# Designing a minibinder for a DUF4164 domain-containing protein

Target, a DUF4164 domain-containing protein from Alphaproteobacteria: MSLSPHDFNLRNHCRSLRTEMAGVRSDLSRLETERSDLRQEWERITSERHDGATGDRLEAIKAEQGRLRGRINVSETLIRQANERLKALTNDWDISGCNRA

Starting binder: MKLADLFKLIKNSNKLIVIDIYGNMLVVSFFYDDDSDDLKFLAQLQIDINGEIIFQENEENEELLDGIDFEEIFEANIDELLEIFKKLKKEKQ

Here is the predicted structure of the unmutated complex.
Amino acid sequence: MSLSPHDFNLRNHCRSLRTEMAGVRSDLSRLETERSDLRQEWERITSERHDGATGDRLEAIKAEQGRLRGRINVSETLIRQANERLKALTNDWDISGCNRA
Amino acid sequence: MKLADLFKLIKNSNKLIVIDIYGNMLVVSFFYDDDSDDLKFLAQLQIDINGEIIFQENEENEELLDGIDFEEIFEANIDELLEIFKKLKKEKQ
């Protein structure tokens, strides 16, 4: 017996949700690793500034600090957005009944 | 206000603008540097390759903006920012 139109559409919807949720989880893992690496570099360059850098080196350090802090902010924003998306997908999964499909 | 006017305005101040390519995006970040080891985040503009824009301000540091409306300035200069993005992307390639 083939699936009814409703059951077929539900199965396709749940498969789409599973695929997107897996992608978002993969993106989160990558973003969290990138944020950790950026934070580690931030600590390194900031320690060098503390060690009394001056002149051209200080200016290079400030530029690098700006790039790193900017990239950390981007990663934090993307992580926040990915978590919000995952929450929305999980809610759709639950409301649609995908655990029973 | 033009981007060149903004750079002149903040020259010799504690404000720093950093333009960067990160992933698919042009990232323009604005900081306050009081010579501590902590850059205070003020605002950030992100532009992707399709021209989609995300703008953020740090409300906790609003008084450090000194009345400068960075969102208005960036919106008024979006075409120049897109040209910078295209040039930097080609140079990275």

All structures and effects here come from comparing predicted complexes, not from measurement.

## The strands facing target Gly66 to Thr77

The Leu16Met + Asp20Asn + Tyr22His + Gln44Leu change is predicted to hurt binding severely relative to the starting binder, which serves as the reference. In the reference, binder Asp20 forms a salt bridge with target Arg71, while binder Tyr22 and Gln44 hydrogen-bond to the target. The swaps remove that negative charge and alter both hydrogen-bonding groups, but no reliable complex emerges to show which matters.

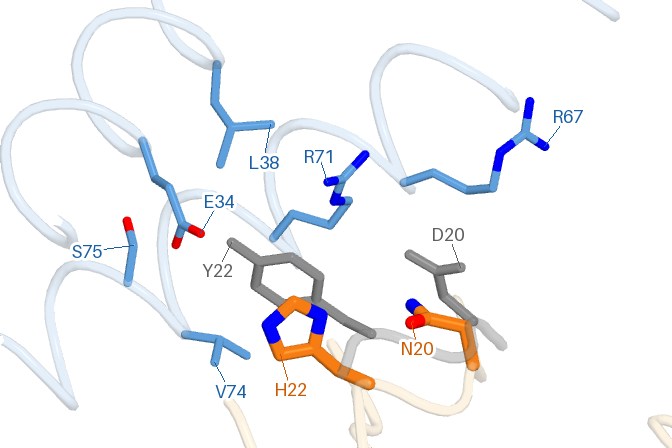
Tyr22His and Asp20Asn, with old side chains gray and new ones orange, near target Glu34, Arg67, Arg71 and Val74 in blue. Throughout, dashed lines are the polar contacts of just the one model drawn; a bond that most other predictions lack is treated as absent in the text.

The next design carries Asp20Glu + Val27Gln + Gln44Asn + Gln46Met, which appears to impair modeled binding greatly. Its placement on the target is uncertain. The swaps lengthen the acid facing target Arg71, put a polar group against target Val74 and shorten the amide reaching target Gly70 and Asn73; any of these could spoil the fit.

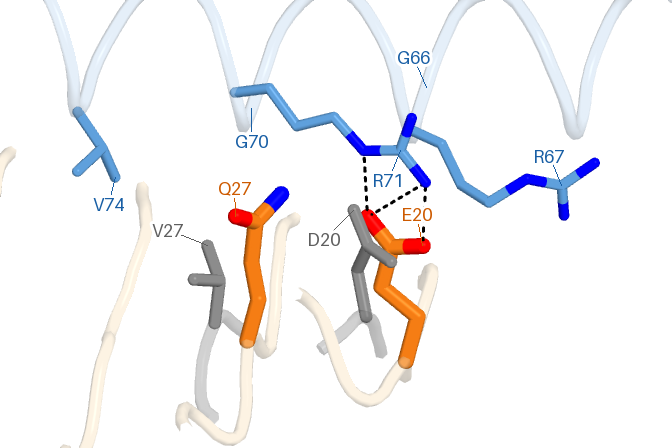
Val27Gln and Asp20Glu beside target Arg67, Gly70, Arg71 and Val74.

It would seem that Val18Glu + Asp20Asn + Phe31Leu + Phe41Tyr leaves predicted affinity far lower. Binder Val18 and Phe31 originally cover target Gly66, where the lack of a side chain lets nonpolar groups approach the helix closely. A charge there could be costly, as could neutralizing binder Asp20, but the design yields no dependable geometry to inspect.

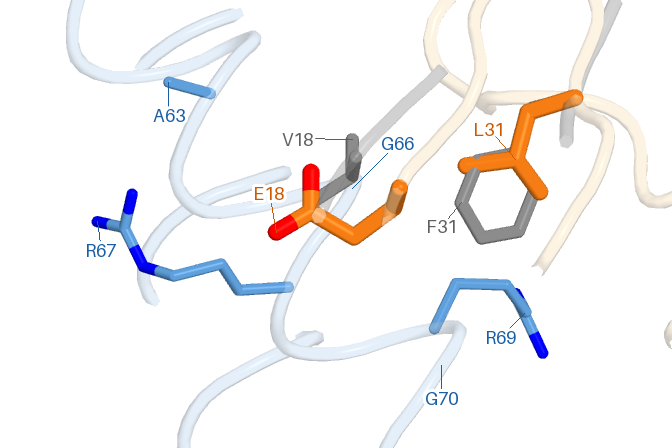
Val18Glu and Phe31Leu around target Gly66, Arg67 and Arg69.

With Asp48Asn + Gln56Glu + Leu64Tyr + Ile73Val, the complex is expected to stay about as stable as before. Of these binder positions, only 56 steadily touches the target. Glutamate keeps the hydrogen bonds to target Asn73 and Thr77 and adds a salt bridge to target Arg80. Binder Asp33 meanwhile loses its bridge to target Lys62, perhaps offsetting the gain. The swaps are not kept.

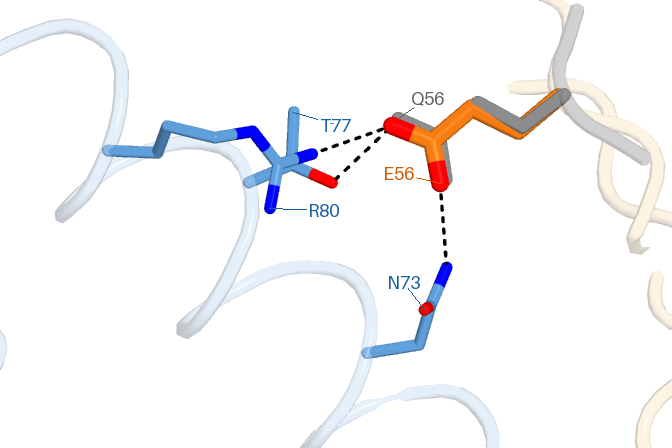
Gln56Glu with target Asn73, Thr77 and Arg80.

## Binder position 22 and its surroundings

With Tyr22Val applied, predicted binding is reduced. Tyrosine does two jobs, hydrogen-bonding to target Glu34 and resting against target Arg71 and Val74. Valine retains only the arginine contact, suggesting that this position needs reach, a polar tip or both.

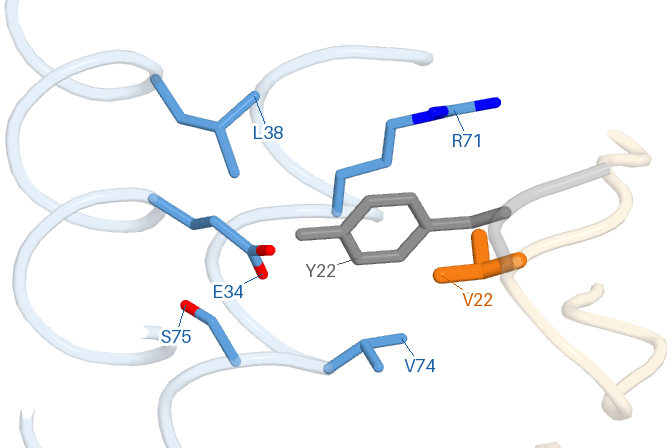
Tyr22Val facing target Glu34, Arg71 and Val74.

Tyr22Asn probably leaves the binder holding the target much less tightly, according to the prediction. Asparagine loses the hydrogen bond to target Glu34 and only grazes target Arg71 and Val74. It may fare worse than valine because it offers little nonpolar surface, while also lacking tyrosine's length.

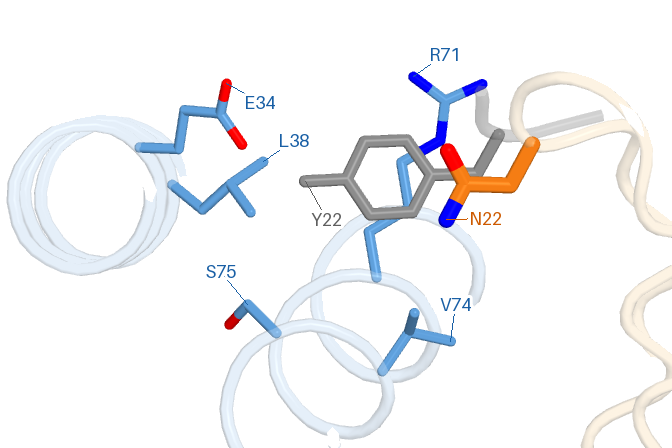
Tyr22Asn facing target Glu34, Arg71 and Val74.

The Asp20Leu + Tyr22Phe + Asp37Glu + Gln56His change hurts computed binding badly. Phenylalanine keeps the ring but lacks the hydroxyl for target Glu34, and leucine cannot form a salt bridge with target Arg71. Both are plausible causes, though four swaps and an unresolved binding mode prevent assigning blame. The starting binder remains the reference.

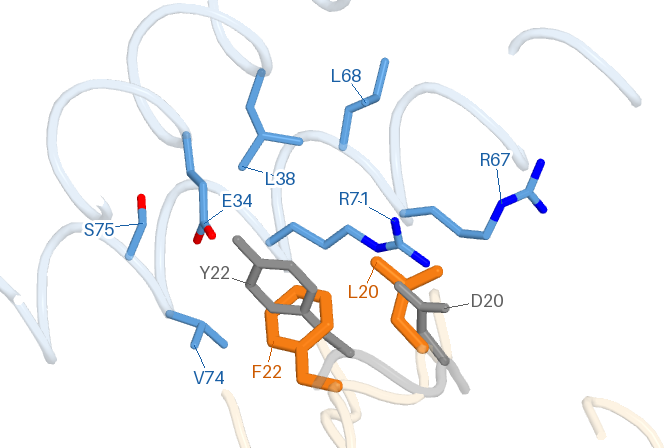
Tyr22Phe and Asp20Leu, laid onto the reference's pose, near target Glu34, Arg67 and Arg71.

## The binder's sheet against the target helix

Modeled alone, Val18Ile appears to leave binding essentially unaffected. Isoleucine preserves valine's contacts with target Gly66 and Arg67 and also reaches target Ala63, while binder Asp37 loses contact with target Thr46. The extra carbon seems tolerated without clear benefit, and the reference stands.

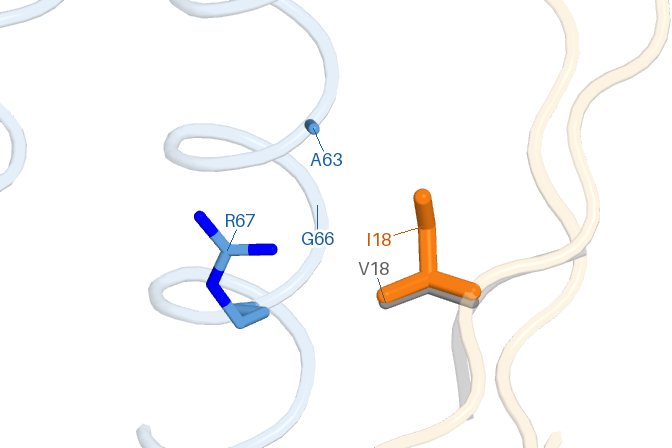
Val18Ile beside target Ala63, Gly66 and Arg67.

Val27Ala would seem to leave predicted affinity higher. Alanine largely gives up valine's contact with target Val74, but binder Tyr22 now reaches target Leu38, and binder Gln46 hydrogen-bonds to target Thr77. A smaller side chain may let the sheet settle more favorably, even though binder Asp38 loses its salt bridge to target Arg69 and binder Gln44 its hydrogen bond to target Asn73. This design becomes the reference.

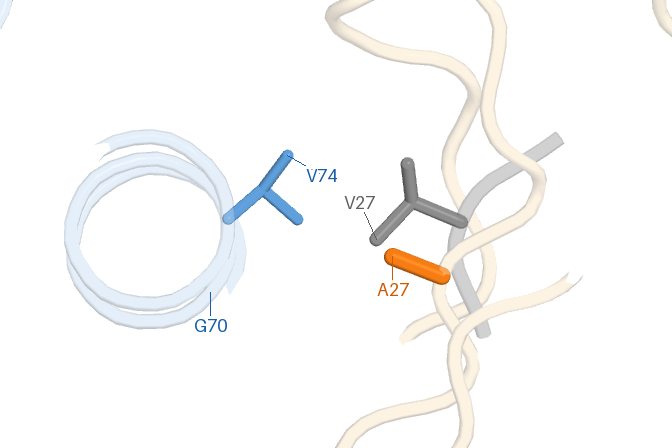
Val27Ala opposite target Gly70 and Val74.

Owing to Val18Ile + Phe41Leu + Gln56Phe + Phe74Thr, the modeled complex strengthens. Binder Leu41 lies against target Arg69 and Asn73, where phenylalanine only brushed the latter. Binder position 56 trades a hydrogen bond to target Thr77 for packing on target Asn73, to which binder Gln44 bonds again. Binder Ile18 exchanges target Arg67 for Ala63, and binder position 74 makes no lasting contact. Since Val18Ile was neutral earlier, better packing around target Asn73 is a reasonable explanation, though no swap is isolated here. All four enter the new reference.

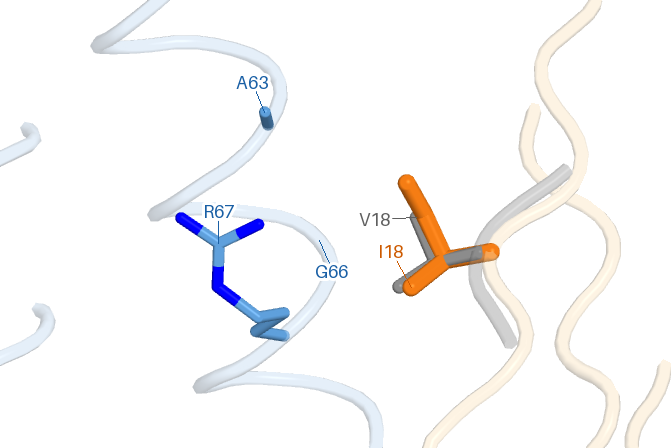
Val18Ile with target Ala63, Gly66 and Arg67.

## The center and flanks of the interface

With Asp37Pro applied, binding is expected to be reduced. Proline keeps aspartate's contact with target His50, adds one with target Arg49 and makes a backbone hydrogen bond to target Gln65. These gains do not explain the decline; a constrained backbone or the loss of negative charge near a basic patch might.

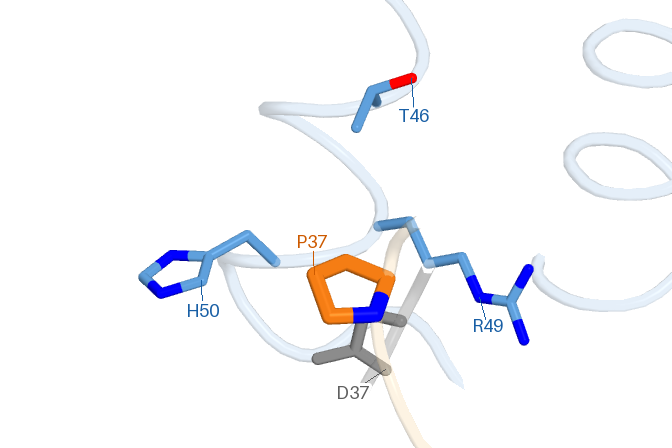
Asp37Pro near target Thr46, Arg49 and His50.

Tyr22Val + Leu26Phe + Gln46Ile + Phe56Glu probably loosens the binder's predicted grip. Binder Val22 loses tyrosine's broad packing and its bond to target Glu34, echoing the single swap. Binder Ile46 touches target Val74 and Thr77 but drops the hydrogen bond to the latter, and binder position 26 stays out of steady contact. Binder Glu56 leaves target Asn73 to bond with target Thr77 and Arg80, apparently without making up the difference.

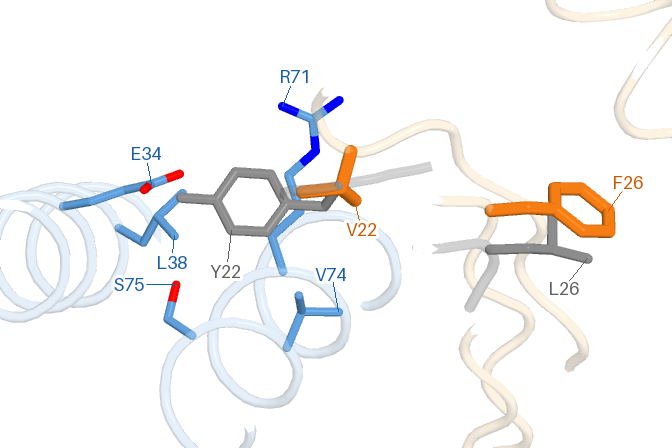
Tyr22Val and Leu26Phe, with target Glu34, Leu38, Arg71 and Val74.

The Ile18Val + Gly23Asp + Asp33Ser + Gln44Phe change sharply hurts predicted binding. No trustworthy arrangement of the two chains is found. Serine cannot replace the salt bridges from binder Asp33 to target Arg49 and Lys62. Phenylalanine cannot reproduce binder Gln44's side-chain hydrogen bonds and may crowd the helix at target Gly70. Either could contribute.

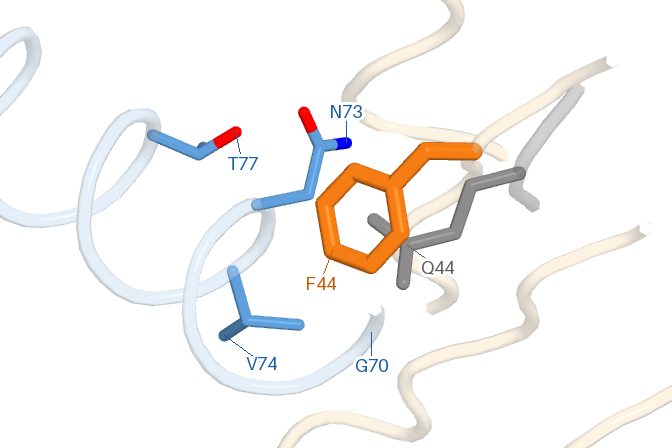
Gln44Phe, laid onto the reference's pose, beside target Gly70, Asn73 and Val74.

What is modeled next is Asp38Glu, and it appears to leave binding about the same. Aspartate only skims target His50, whereas the longer glutamate meets target Trp42; elsewhere, binder Met25 loses contact with target Val74. This site seems to accept either acid, and the reference keeps aspartate.

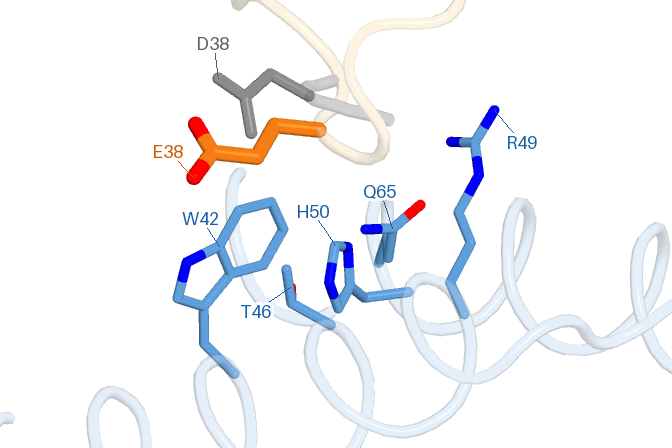
Asp38Glu among target Trp42, Arg49 and His50.

It would seem that Gln46Met leaves computed affinity lower. Glutamine both touches and hydrogen-bonds to target Thr77, while methionine, similar in size but nonpolar, lies against target Val74 instead. The missing bond is a likely cause, although packing also shifts elsewhere, with binder Leu41 losing target Arg69. Glutamine stays.

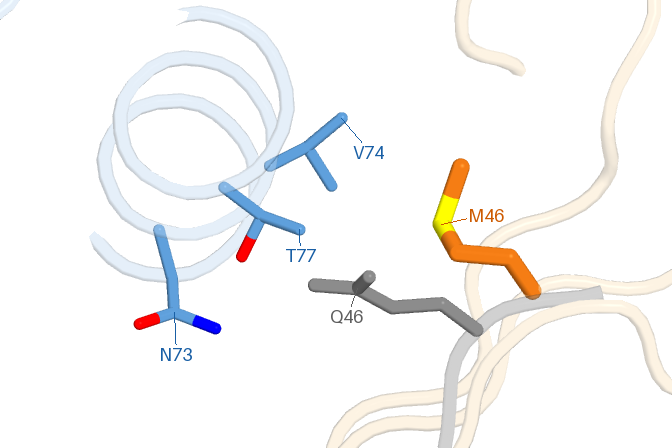
Gln46Met near target Asn73, Val74 and Thr77.

## Along the binder's first three strands

Owing to Ile18Thr + Asp20Tyr + Ile21Tyr + Gly23Val, the complex is predicted to weaken greatly. The swaps remove the acid paired with target Arg71, add polarity beside target Ala63 and Gly66, and replace a binder glycine that may help its loop turn. With the binder's position unsettled, these remain only candidate causes.

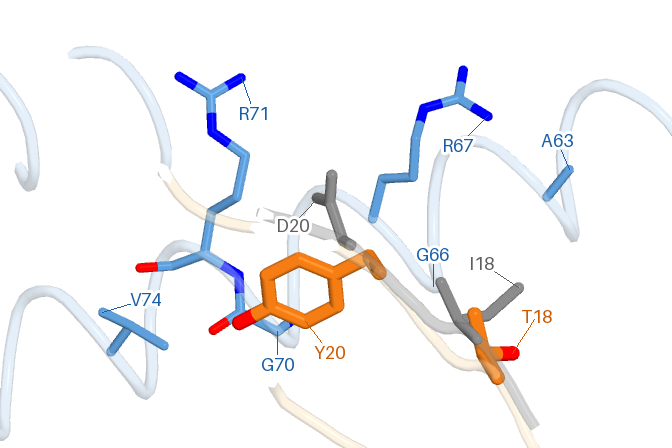
Asp20Tyr and Ile18Thr beside target Ala63, Gly66 and Arg71.

With Asp20Glu + Asp33Ser + Asp34Gln + Gln46Ile applied, modeled binding is greatly reduced. The binder loses two acids near target Arg49 and the amide that bonds to target Thr77, while its partner for target Arg71 grows longer. Disturbing several polar anchors together may explain why no convincing complex forms.

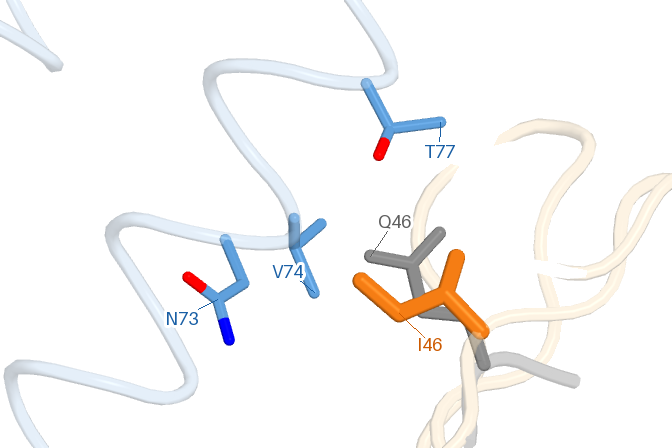
Gln46Ile with target Asn73, Val74 and Thr77.

Leu42Ile is predicted to leave the binder attached about as tightly as before. Neither side chain makes steady contact with the target, which fits the neutral result, although binder Gln46 gains a contact with target Val74. The swap is not kept.

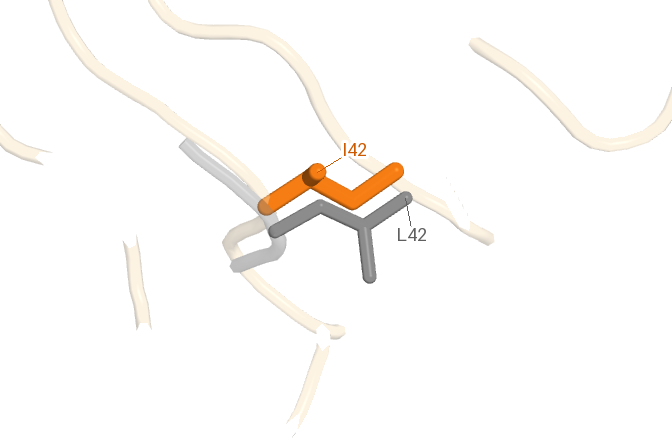
Leu42Ile, with no target residue close enough to draw.

## The whole interface

The best design overall carries Val18Ile + Val27Ala + Phe41Leu + Gln56Phe + Phe74Thr. It is predicted to bind better than the starting binder, with a confidently modeled interface.

Final binder: MKLADLFKLIKNSNKLIIIDIYGNMLAVSFFYDDDSDDLKLLAQLQIDINGEIIFFENEENEELLDGIDFEEITEANIDELLEIFKKLKKEKQ

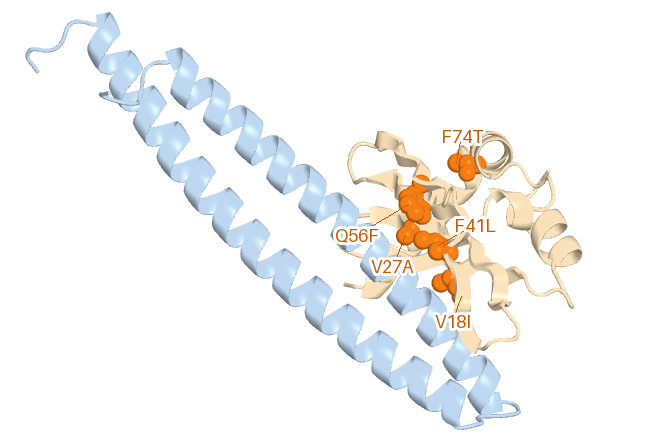
The final complex, with the target pale blue, the binder pale orange and side chains that differ from the start as orange spheres.

The predictions favor a largely nonpolar sheet along the target helix from Ala63 to Leu78. On the binder, that means valine or isoleucine at 18, Met25 and Phe31 for packing, and a small alanine at 27. Binder Leu41 and Phe56, favored as part of a group of swaps, surround target Asn73.

Polar anchors complete the surface. Single swaps support binder Tyr22, which combines ring packing with a hydrogen bond to target Glu34, and binder Gln46, which bonds to target Thr77. The predictions also favor keeping binder Asp20 for target Arg71, binder Asp33 for target Arg49 and Lys62, and binder Gln44 for target Gly70 and Asn73. Every design altering one of these three fares far worse, though always with other swaps present.

The binder changes to avoid, on these predictions, are short side chains at 22, proline at 37, nonpolar replacements at 46 and the disturbance of several polar anchors at once.